# Designing a minibinder against a DUF6795 domain-containing protein

The target is a DUF6795 domain-containing protein from Teredinibacter sp. KSP-S5-2.

Target sequence: MSMLFPKKVCLFSGFTGQITFEGKPLPNVRVKRSYSFENKHTEEETTTDDQGYFTFESAWAKTRAPFIAQFVVEQHIYVYYQETEYQVWSAGKLLENEFGEFGEGVERLKSFSCELTEEIRSLRLRPGLALTNCRWE

Starting design: NSDQLMKLLIELMEELLEELDDSDDDDYEEIAAELEAVAIMMIRNFKGASKSNRDKAKRLLIKIIRKLQ

The two are predicted to dock like this:
């Protein structure tokens, strides 16, 4: 079935997030996201608003079910502040649906925030994995 | 920083390999998929890592190949 009809998969879910430094929102800073899927690499950039919020839309692709491997999208989010690159999100997305990188059954995020001074930690997203200092609900 | 990222990937891989050894049939496929995702990220971040972390990553990648055969 899937070899005859391409299916739509989500490569990176869209959401609004807030960037803070020492607890204060950072206005007008660059936020870049990147994702790699089937040897294609895509980058998108935006800037935070006056309250430190950035927004990206969901990224979609159509794929035929080839004879190959596990669905995996390598995802990154970078924030550039005072000439420093902060790698706030690095993840392996294993579920094809929108918001699947946050766990099975997640349909939206109520919040997403990254404090640039916090250390990066590893998380199991069931399924999927993230290395991040961001928090979400 | 690529080397700090590789260090974290190494630690995560070691945890996943231990869980794979202890897994039952129901968990095996999920853990194996997670191992594959971490391996992909390790390979893509390999050249930015220190020699020490590259050596550790190589050993872990070989171990995964053996376990998933």
């Amino acid at each position: 079935m899937s070899m005859l009809f391409p299916k739509k998969v989500c490569l990176f879910s869209g959401f609004t997030g807030q960037i803070t430094f020492e607890g204060k929102p950072l206005p007008n800073v660059r936020v870049k996201r990147s994702y790699s899927f089937e040897n294609k690499h895509t980058e998108e950039e935006t800037t935070t608003d006056d309250q430190g919020y950035f927004t990206f839309e969901s990224a979609w692709a159509k794929t035929r079910a080839p004879f190959i491997a596990q669905f995996v999208v390598e995802q990154h989010i970078y924030v550039y502040y005072q000439e420093t690159e902060y790698q706030v999100w690095s993840a392996g997305k294993l579920l094809e649906n929108e918001f699947g990188e946050f766990g099975e059954g997640v349909e939206r995020l109520k919040s997403f925030s990254c404090e640039l001074t916090e250390e990066i930690r590893s998380l199991r997203l069931r399924p999927g994995l993230a290395l991040t200092n961001c928090r979400w609900e | 920083n690529s080397d700090q990222l590789m260090k974290l990937l190494i630690e995560l891989m070691e945890e996943l390999l231990e869980e794979l050894d202890d897994s039952d049939d129901d968990d095996y496929e999920e853990i194996a998929a997670e191992l594959e995702a971490v391996a992909i990220m390790m390979i893509r971040n390999f050249k930015g890592a220190s020699k020490s972390n590259r050596d550790k990553a190589k050993r872990l990648l070989i171990k995964i190949i053996r376990k998933l055969q």

All structures and binding outcomes here are computed predictions, and none is an experimental measurement.

## The two binder helices

Step 1, L12K/E30R/E36F, is predicted to be harmful. In the starting design, binder Leu12 on helix 1 packs against target Leu129. On helix 2, Glu36 rests on target Gln70, while Glu30 only grazes target Arg126 and Pro127. The variant has no reliable placement on the target. A charged lysine may suit the leucine contact poorly, but the replacements cannot be judged separately.

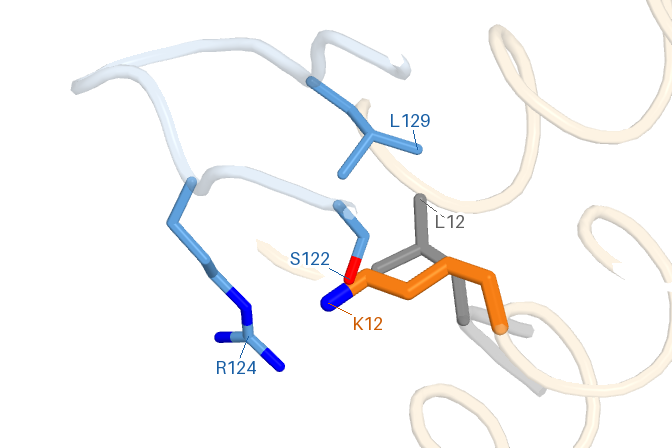
L12K near target Ser122, Arg124 and Leu129, with the old side chain in gray, the new one in orange and target residues in blue. These views use one predicted model apiece and draw its polar contacts as dashes; the text goes by what most predictions agree on, which may be fewer bonds.

Step 2, L8T/L16F/E34A, is expected to give a weaker binder than the starting design. Binder Leu8 packs on target Ile120 and Leu131, and Leu16 on target Arg124. Binder Glu34 forms a salt bridge with that arginine and lies against target Leu129. Alanine cannot supply the charge and threonine offers less nonpolar surface, which may explain why no convincing pose emerges.

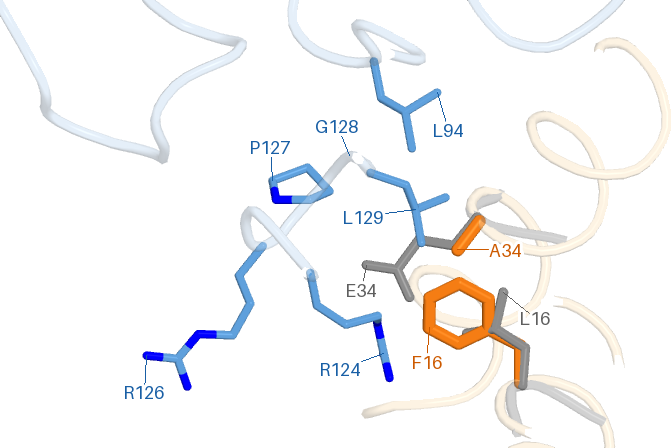
E34A and L16F laid onto the earlier pose, near target Arg124 and Leu129.

In step 3, L12Y/A33I/M41W is predicted to be very harmful, and the pose is again uncertain. All three side chains grow. Binder Ala33 originally skims target Gln70 and Leu94, Leu12 meets target Leu129, and the flexible Met41 fits against target Glu74, Ala91 and Gly92. Crowding is a plausible cause.

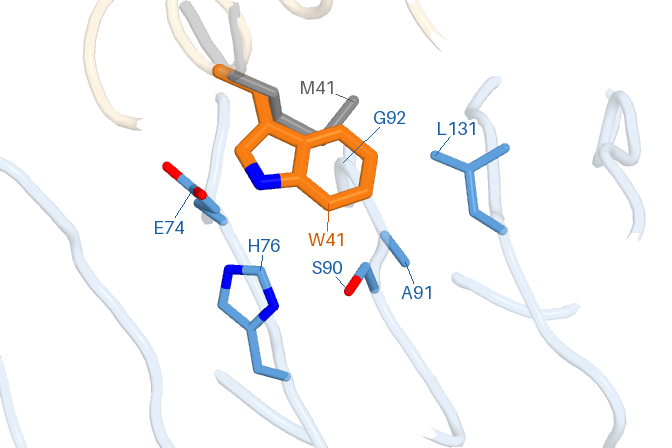
M41W laid onto the earlier pose, near target Glu74, Ala91 and Gly92.

Step 4 tries L8Q/I40L/R44L, and the expected result is a weaker binder with no dependable pose. A polar glutamine replaces the binder leucine that covers target Ile120 and Leu131. Binder Ile40, which packs on target Val72, changes shape, and binder position 44 can no longer form its salt bridge with target Glu74. Their separate effects are unknown.

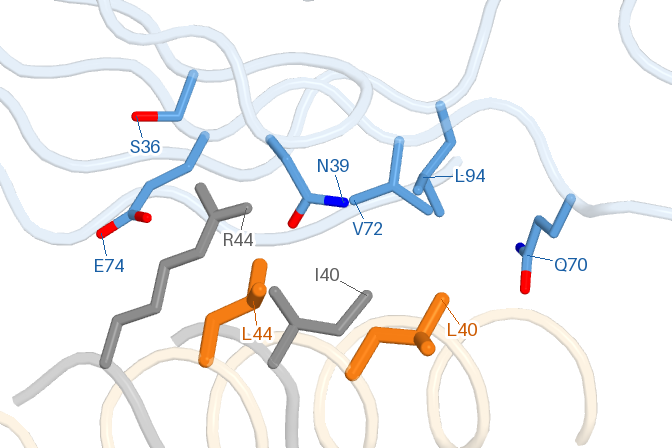
R44L and I40L near target Val72 and Glu74.

Step 5, A33M/E34R/E36S, is predicted to be harmful. Binder position 33 grows and position 36 shrinks beside target Gln70, while position 34 turns positive where it had paired with target Arg124. Repulsion between arginines is a reasonable suspect, although the variant's placement is too uncertain to show it.

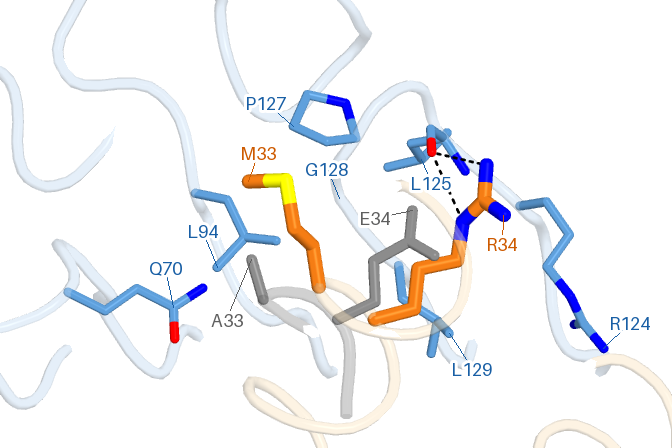
E34R and A33M near target Gln70, Leu94 and Arg124.

## Helix 1 and the strands around target Leu131

With L9W/E19D/A33G, step 6 is expected to yield a stronger binder. Binder Leu9 packed only on target Leu131, whereas the broad tryptophan ring also reaches target Ser90. Binder Asp19 keeps the salt bridge to target Arg124, and Gly33, like alanine, hardly meets the target. Elsewhere, binder Leu5 gains contact with target Gln87, Leu12 with target Arg124, and Glu30 pairs with target Arg126. Wider coverage of the strands may help, though no replacement is isolated here. All three carry forward into the best design so far.

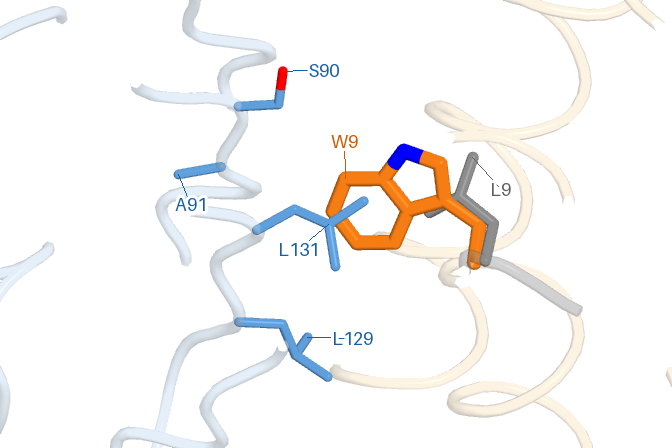
L9W near target Ser90, Ala91, Leu129 and Leu131.

Step 7, L5S/L8I/E34M, is predicted to be harmful relative to that design, and the pose shifts. Binder Ser5 hydrogen-bonds to target His76 in place of packing on Gln87 and Leu131, and Ile8 keeps target Leu131 but exchanges Ile120 for Ser90. Binder Met34 touches target Arg124 without a salt bridge. Binder Trp9 leaves target Leu131 for Glu74 and His76, and binder Glu15 loses its pairing with Arg124. The new contacts apparently do not repay these losses.

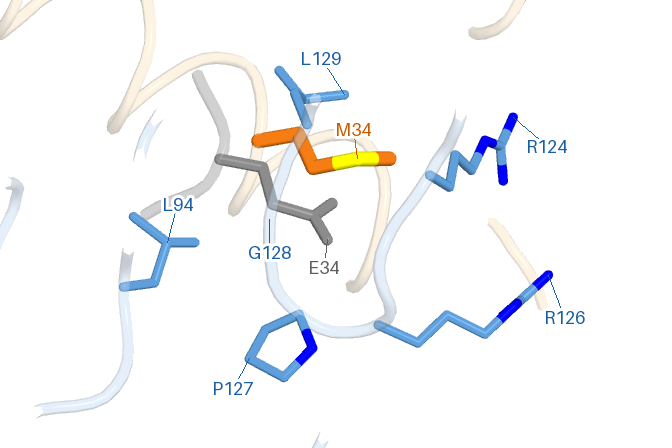
E34M near target Leu94, Arg124 and Leu129.

Step 8 makes the single replacement L5R, and the design is expected to be a much stronger binder. Binder Arg5 retains leucine's packing on target Gln87 and Leu131 and adds hydrogen bonds to Gln87 and Ser90. Arginine probably suits this mixed surface because its long carbon stem can pack while its tip donates hydrogen bonds. Binder Trp9 also gains target Ala130, and Leu16 gains target Leu129. Binder Glu30 trades its salt bridge for packing on target Pro127, and Ala37 loses touch with target Val72 and Leu94. Arg5 joins the best design so far.

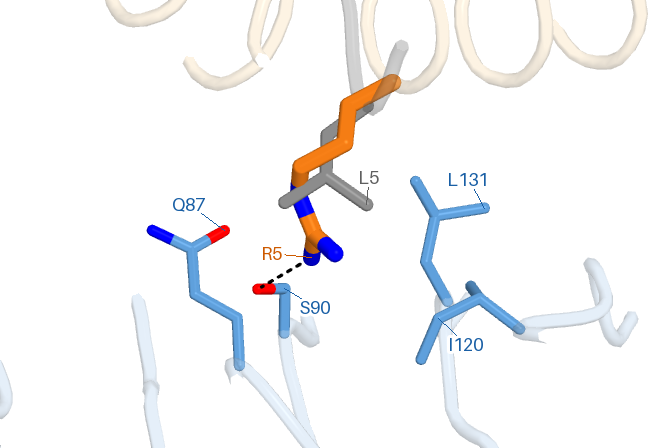
L5R near target Gln87, Ser90, Ile120 and Leu131.

## Around target Arg124 and Glu74

The replacement in step 9, E15D, is predicted to be harmless but no help. The shorter binder aspartate loses the salt bridge to target Arg124, while binder Leu16 comes into contact with that residue. This bridge seems dispensable, perhaps because binder Asp19 and Glu34 pair with the same arginine. Glu15 stays.

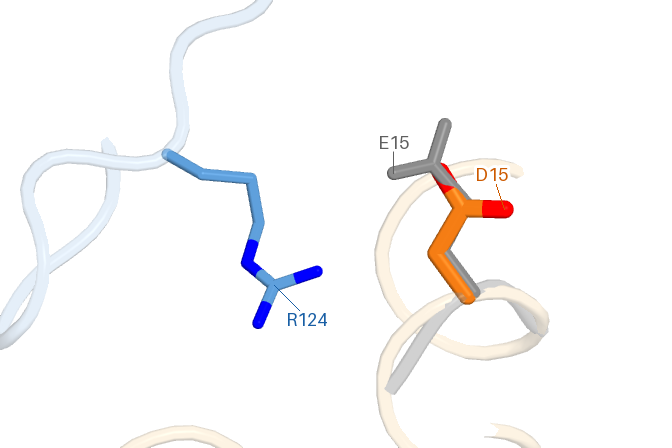
E15D beside target Arg124.

Step 10, D19F/I40L/R44Y, is expected to make a weaker binder. Binder Phe19 packs on target Arg124 but cannot pair with its charge, and Glu15 loses its bridge too, although binder Glu30 gains one. Binder position 40 moves from target Glu74 to Val72. Binder Tyr44 gives up the salt bridge to target Glu74, packing on Glu74 and His76 and hydrogen-bonding to Tyr78. The disturbance around Arg124 may outweigh these additions.

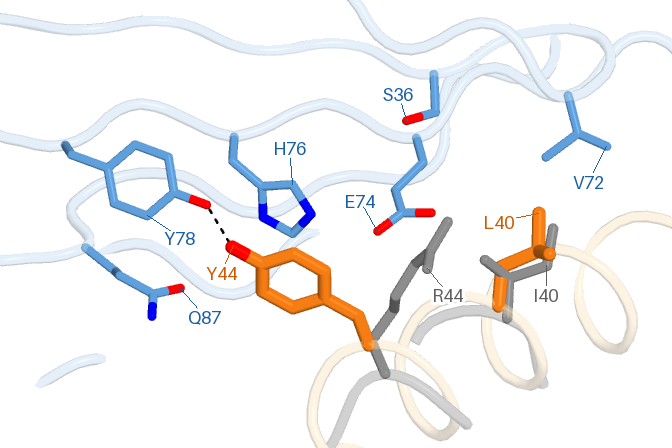
R44Y and I40L near target Val72, Glu74, His76 and Tyr78.

In step 11, R5K/E29L/E34K is predicted to be harmful, and the binder adopts a different pose. Its Lys5 lies on target Glu74 and His76, without arginine's hydrogen bonds to Gln87 and Ser90. Binder Lys34 packs on target Gln70, Leu94 and Pro127, having lost glutamate's bonds to Arg124 and the Gly128 backbone. Binder Leu29 has no lasting contact where glutamate brushed target Gln70. Either lysine could be responsible for the move.

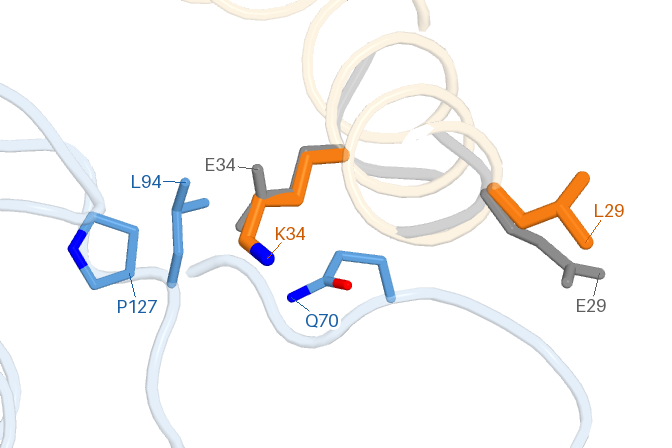
E34K and E29L near target Gln70, Leu94 and Pro127, with the old binder laid onto the new pose.

A weaker binder is expected from step 12, W9L/M13A/F46Y. Binder Leu9 keeps target Leu131 but gives up Ser90 and Ala130, and binder Met41 loses target Glu74, while Leu8 and Leu16 pick up other contacts. Binder positions 13 and 46 have no consistent target contact before or after. Together with step 6, this suggests that the tryptophan matters, although the other replacements could affect the binder's own fold.

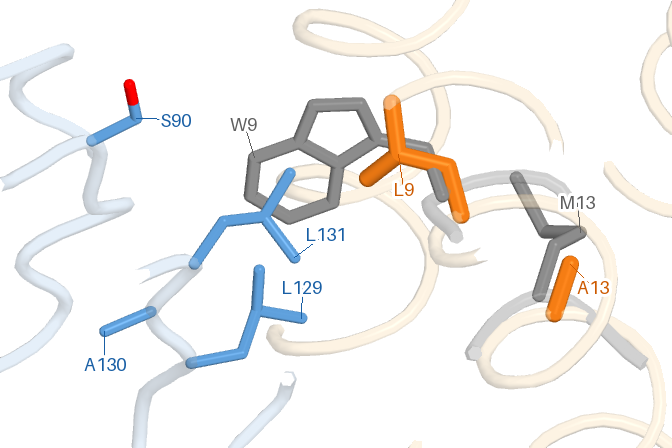
W9L and M13A near target Ser90, Leu129, Ala130 and Leu131.

## Helix 2 and the target loops

Step 13, E15L/E34D/E36A, is predicted to be very harmful. Binder Leu15 loses contact with target Arg124, as does the unchanged Leu12. Binder Asp34 preserves the bonds to target Arg124 and the Gly128 backbone but no longer packs on Leu94. Binder Ala36 only grazes target Gln70, where glutamate covered Gln70 and Val72. Losing the bridge from position 15 cost little in step 9, so reduced packing may be the larger problem.

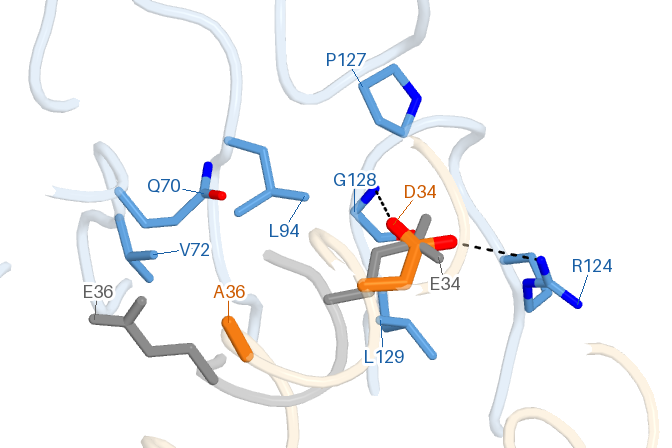
E34D and E36A near target Gln70, Val72, Leu94, Arg124 and Gly128.

Step 14 combines L16Q/E36K/R44Y and is expected to give a much weaker binder. Binder Gln16 still meets target Leu129, but with a polar side chain. Binder Lys36 keeps target Gln70 and loses Val72, while Tyr44 again swaps the Glu74 salt bridge for contacts with target His76 and Tyr78. The unchanged binder Glu34 loses its hydrogen bond to the target Gly128 backbone. These changes may contribute, but they do not clearly explain so large a drop.

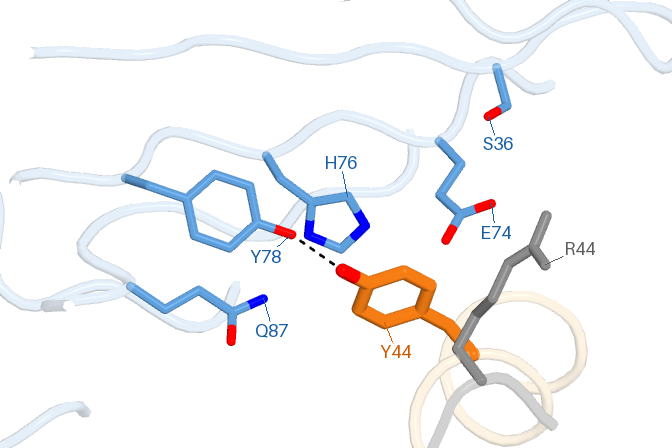
R44Y near target Glu74, His76 and Tyr78.

For step 15, D19G/E34P/E36A, the predicted effect is harmful. Binder Gly19 and Pro34 both lose their salt bridges to target Arg124. Pro34 retains only target Leu94, and Ala36 merely skims target Val72. Besides removing these interactions, glycine and proline tend to destabilize helices, which may add to the cost.

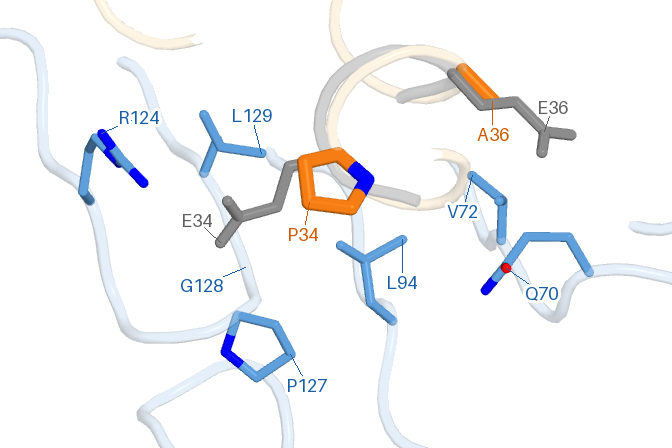
E34P and E36A near target Val72, Leu94, Arg124 and Gly128.

Step 16, E30F, is predicted to be harmless, with no clear gain. Binder position 30 packs on target Pro127 as either glutamate or phenylalanine. The ring finds no new partner, which suggests that this spot is tolerant. Glu30 is retained.

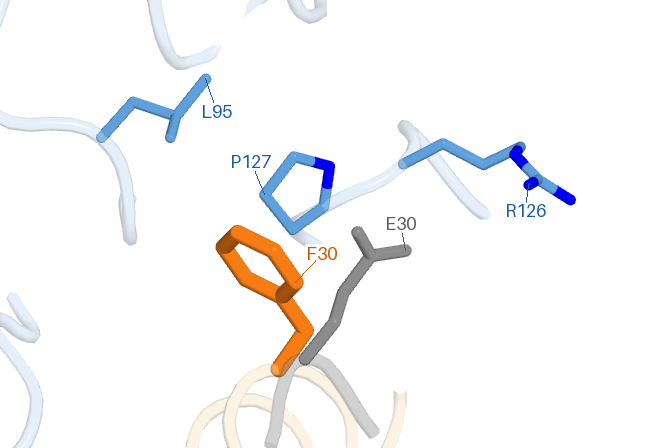
E30F near target Leu95, Arg126 and Pro127.

From step 17, L12Y/E34I/M41K, a much weaker binder is expected, and no trustworthy pose is found. In the best design so far, binder Leu12 fits against target Ser122, Arg124 and Leu129, and Met41 against target Glu74, His76 and Ala91. The variant adds bulk at the first site and charge at the second, and removes the carboxylate of binder Glu34. Any of these could unseat it.

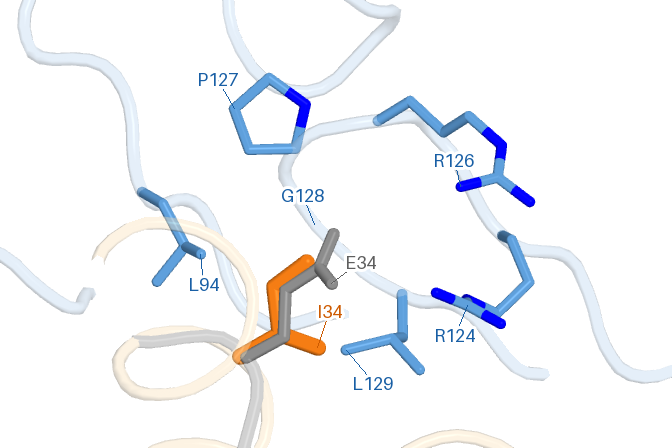
E34I laid onto the earlier pose, near target Leu94, Arg124, Gly128 and Leu129.

Step 18, S2D/I43K/R44S, is predicted to be helpful. Binder positions 2 and 43 make no sustained target contact before or after. Binder Ser44 gives up the salt bridge and only brushes target Glu74 and His76, while binder Met41 gains packing on target Ser90. A small residue may let helix 2 settle better than arginine, leucine or tyrosine does, but the contacts do not establish the cause. All three replacements are kept.

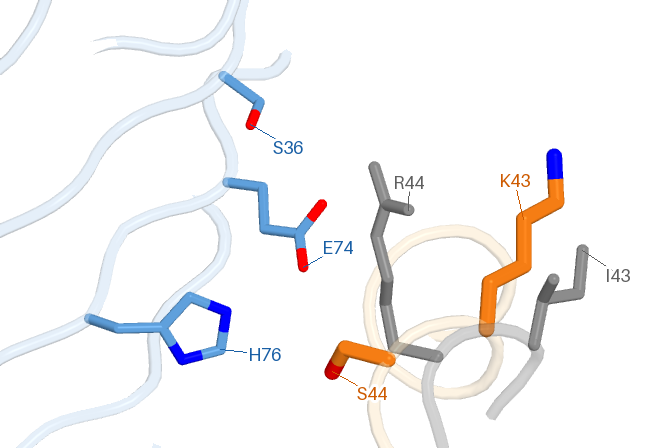
R44S and I43K near target Ser36, Glu74 and His76.

## The complete interface

The best design overall comes from step 18 and carries S2D/L5R/L9W/E19D/A33G/I43K/R44S. It is expected to be a much stronger binder than the starting design, and its interface is modelled with confidence.

Final design: NDDQRMKLWIELMEELLEDLDDSDDDDYEEIAGELEAVAIMMKSNFKGASKSNRDKAKRLLIKIIRKLQ

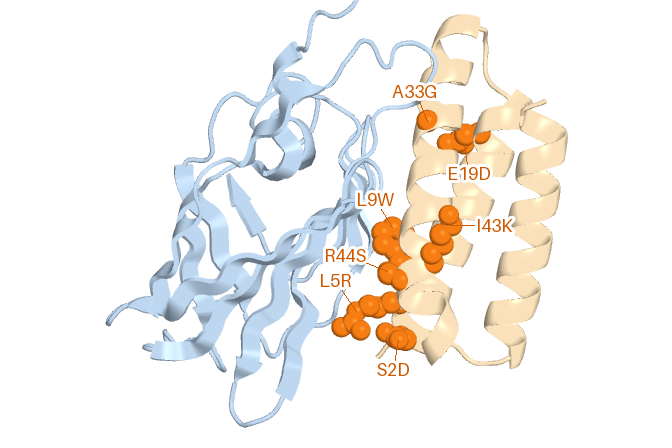
The final complex, with the target in pale blue, the binder in pale orange and side chains that differ from the start as orange spheres.

On helix 1, the predictions favor arginine at binder position 5, packing on target Leu131 and hydrogen-bonding to Gln87. This is the only gain traced to a single replacement. They also favor tryptophan at binder position 9 across target Ser90, Ala130 and Leu131, and leucines at positions 8, 12 and 16 along the strand surface around target Leu129 and Leu131.

Target Arg124 is best served by acidic partners. Binder Glu34 appears central, since it also hydrogen-bonds to the target Gly128 backbone and packs on Leu94 and Leu129. Every variant replacing it is predicted to be a weaker binder, though each carries other replacements too. Binder Asp19 and Glu15 add salt bridges, with position 15 tolerating aspartate.

On helix 2, the predictions favor binder Glu36 against target Gln70, Ile40 against target Val72 and Glu74, and the flexible Met41 over target Ser90, Ala91 and Gly92. Binder position 30 accepts glutamate or phenylalanine, and position 44 can be small, without a salt bridge. Judging from combined replacements, the changes to avoid are bulk or charge at binder positions 12 and 41, polar residues at 8 and 16, tyrosine at 44, and loss of the long acidic side chain at 34.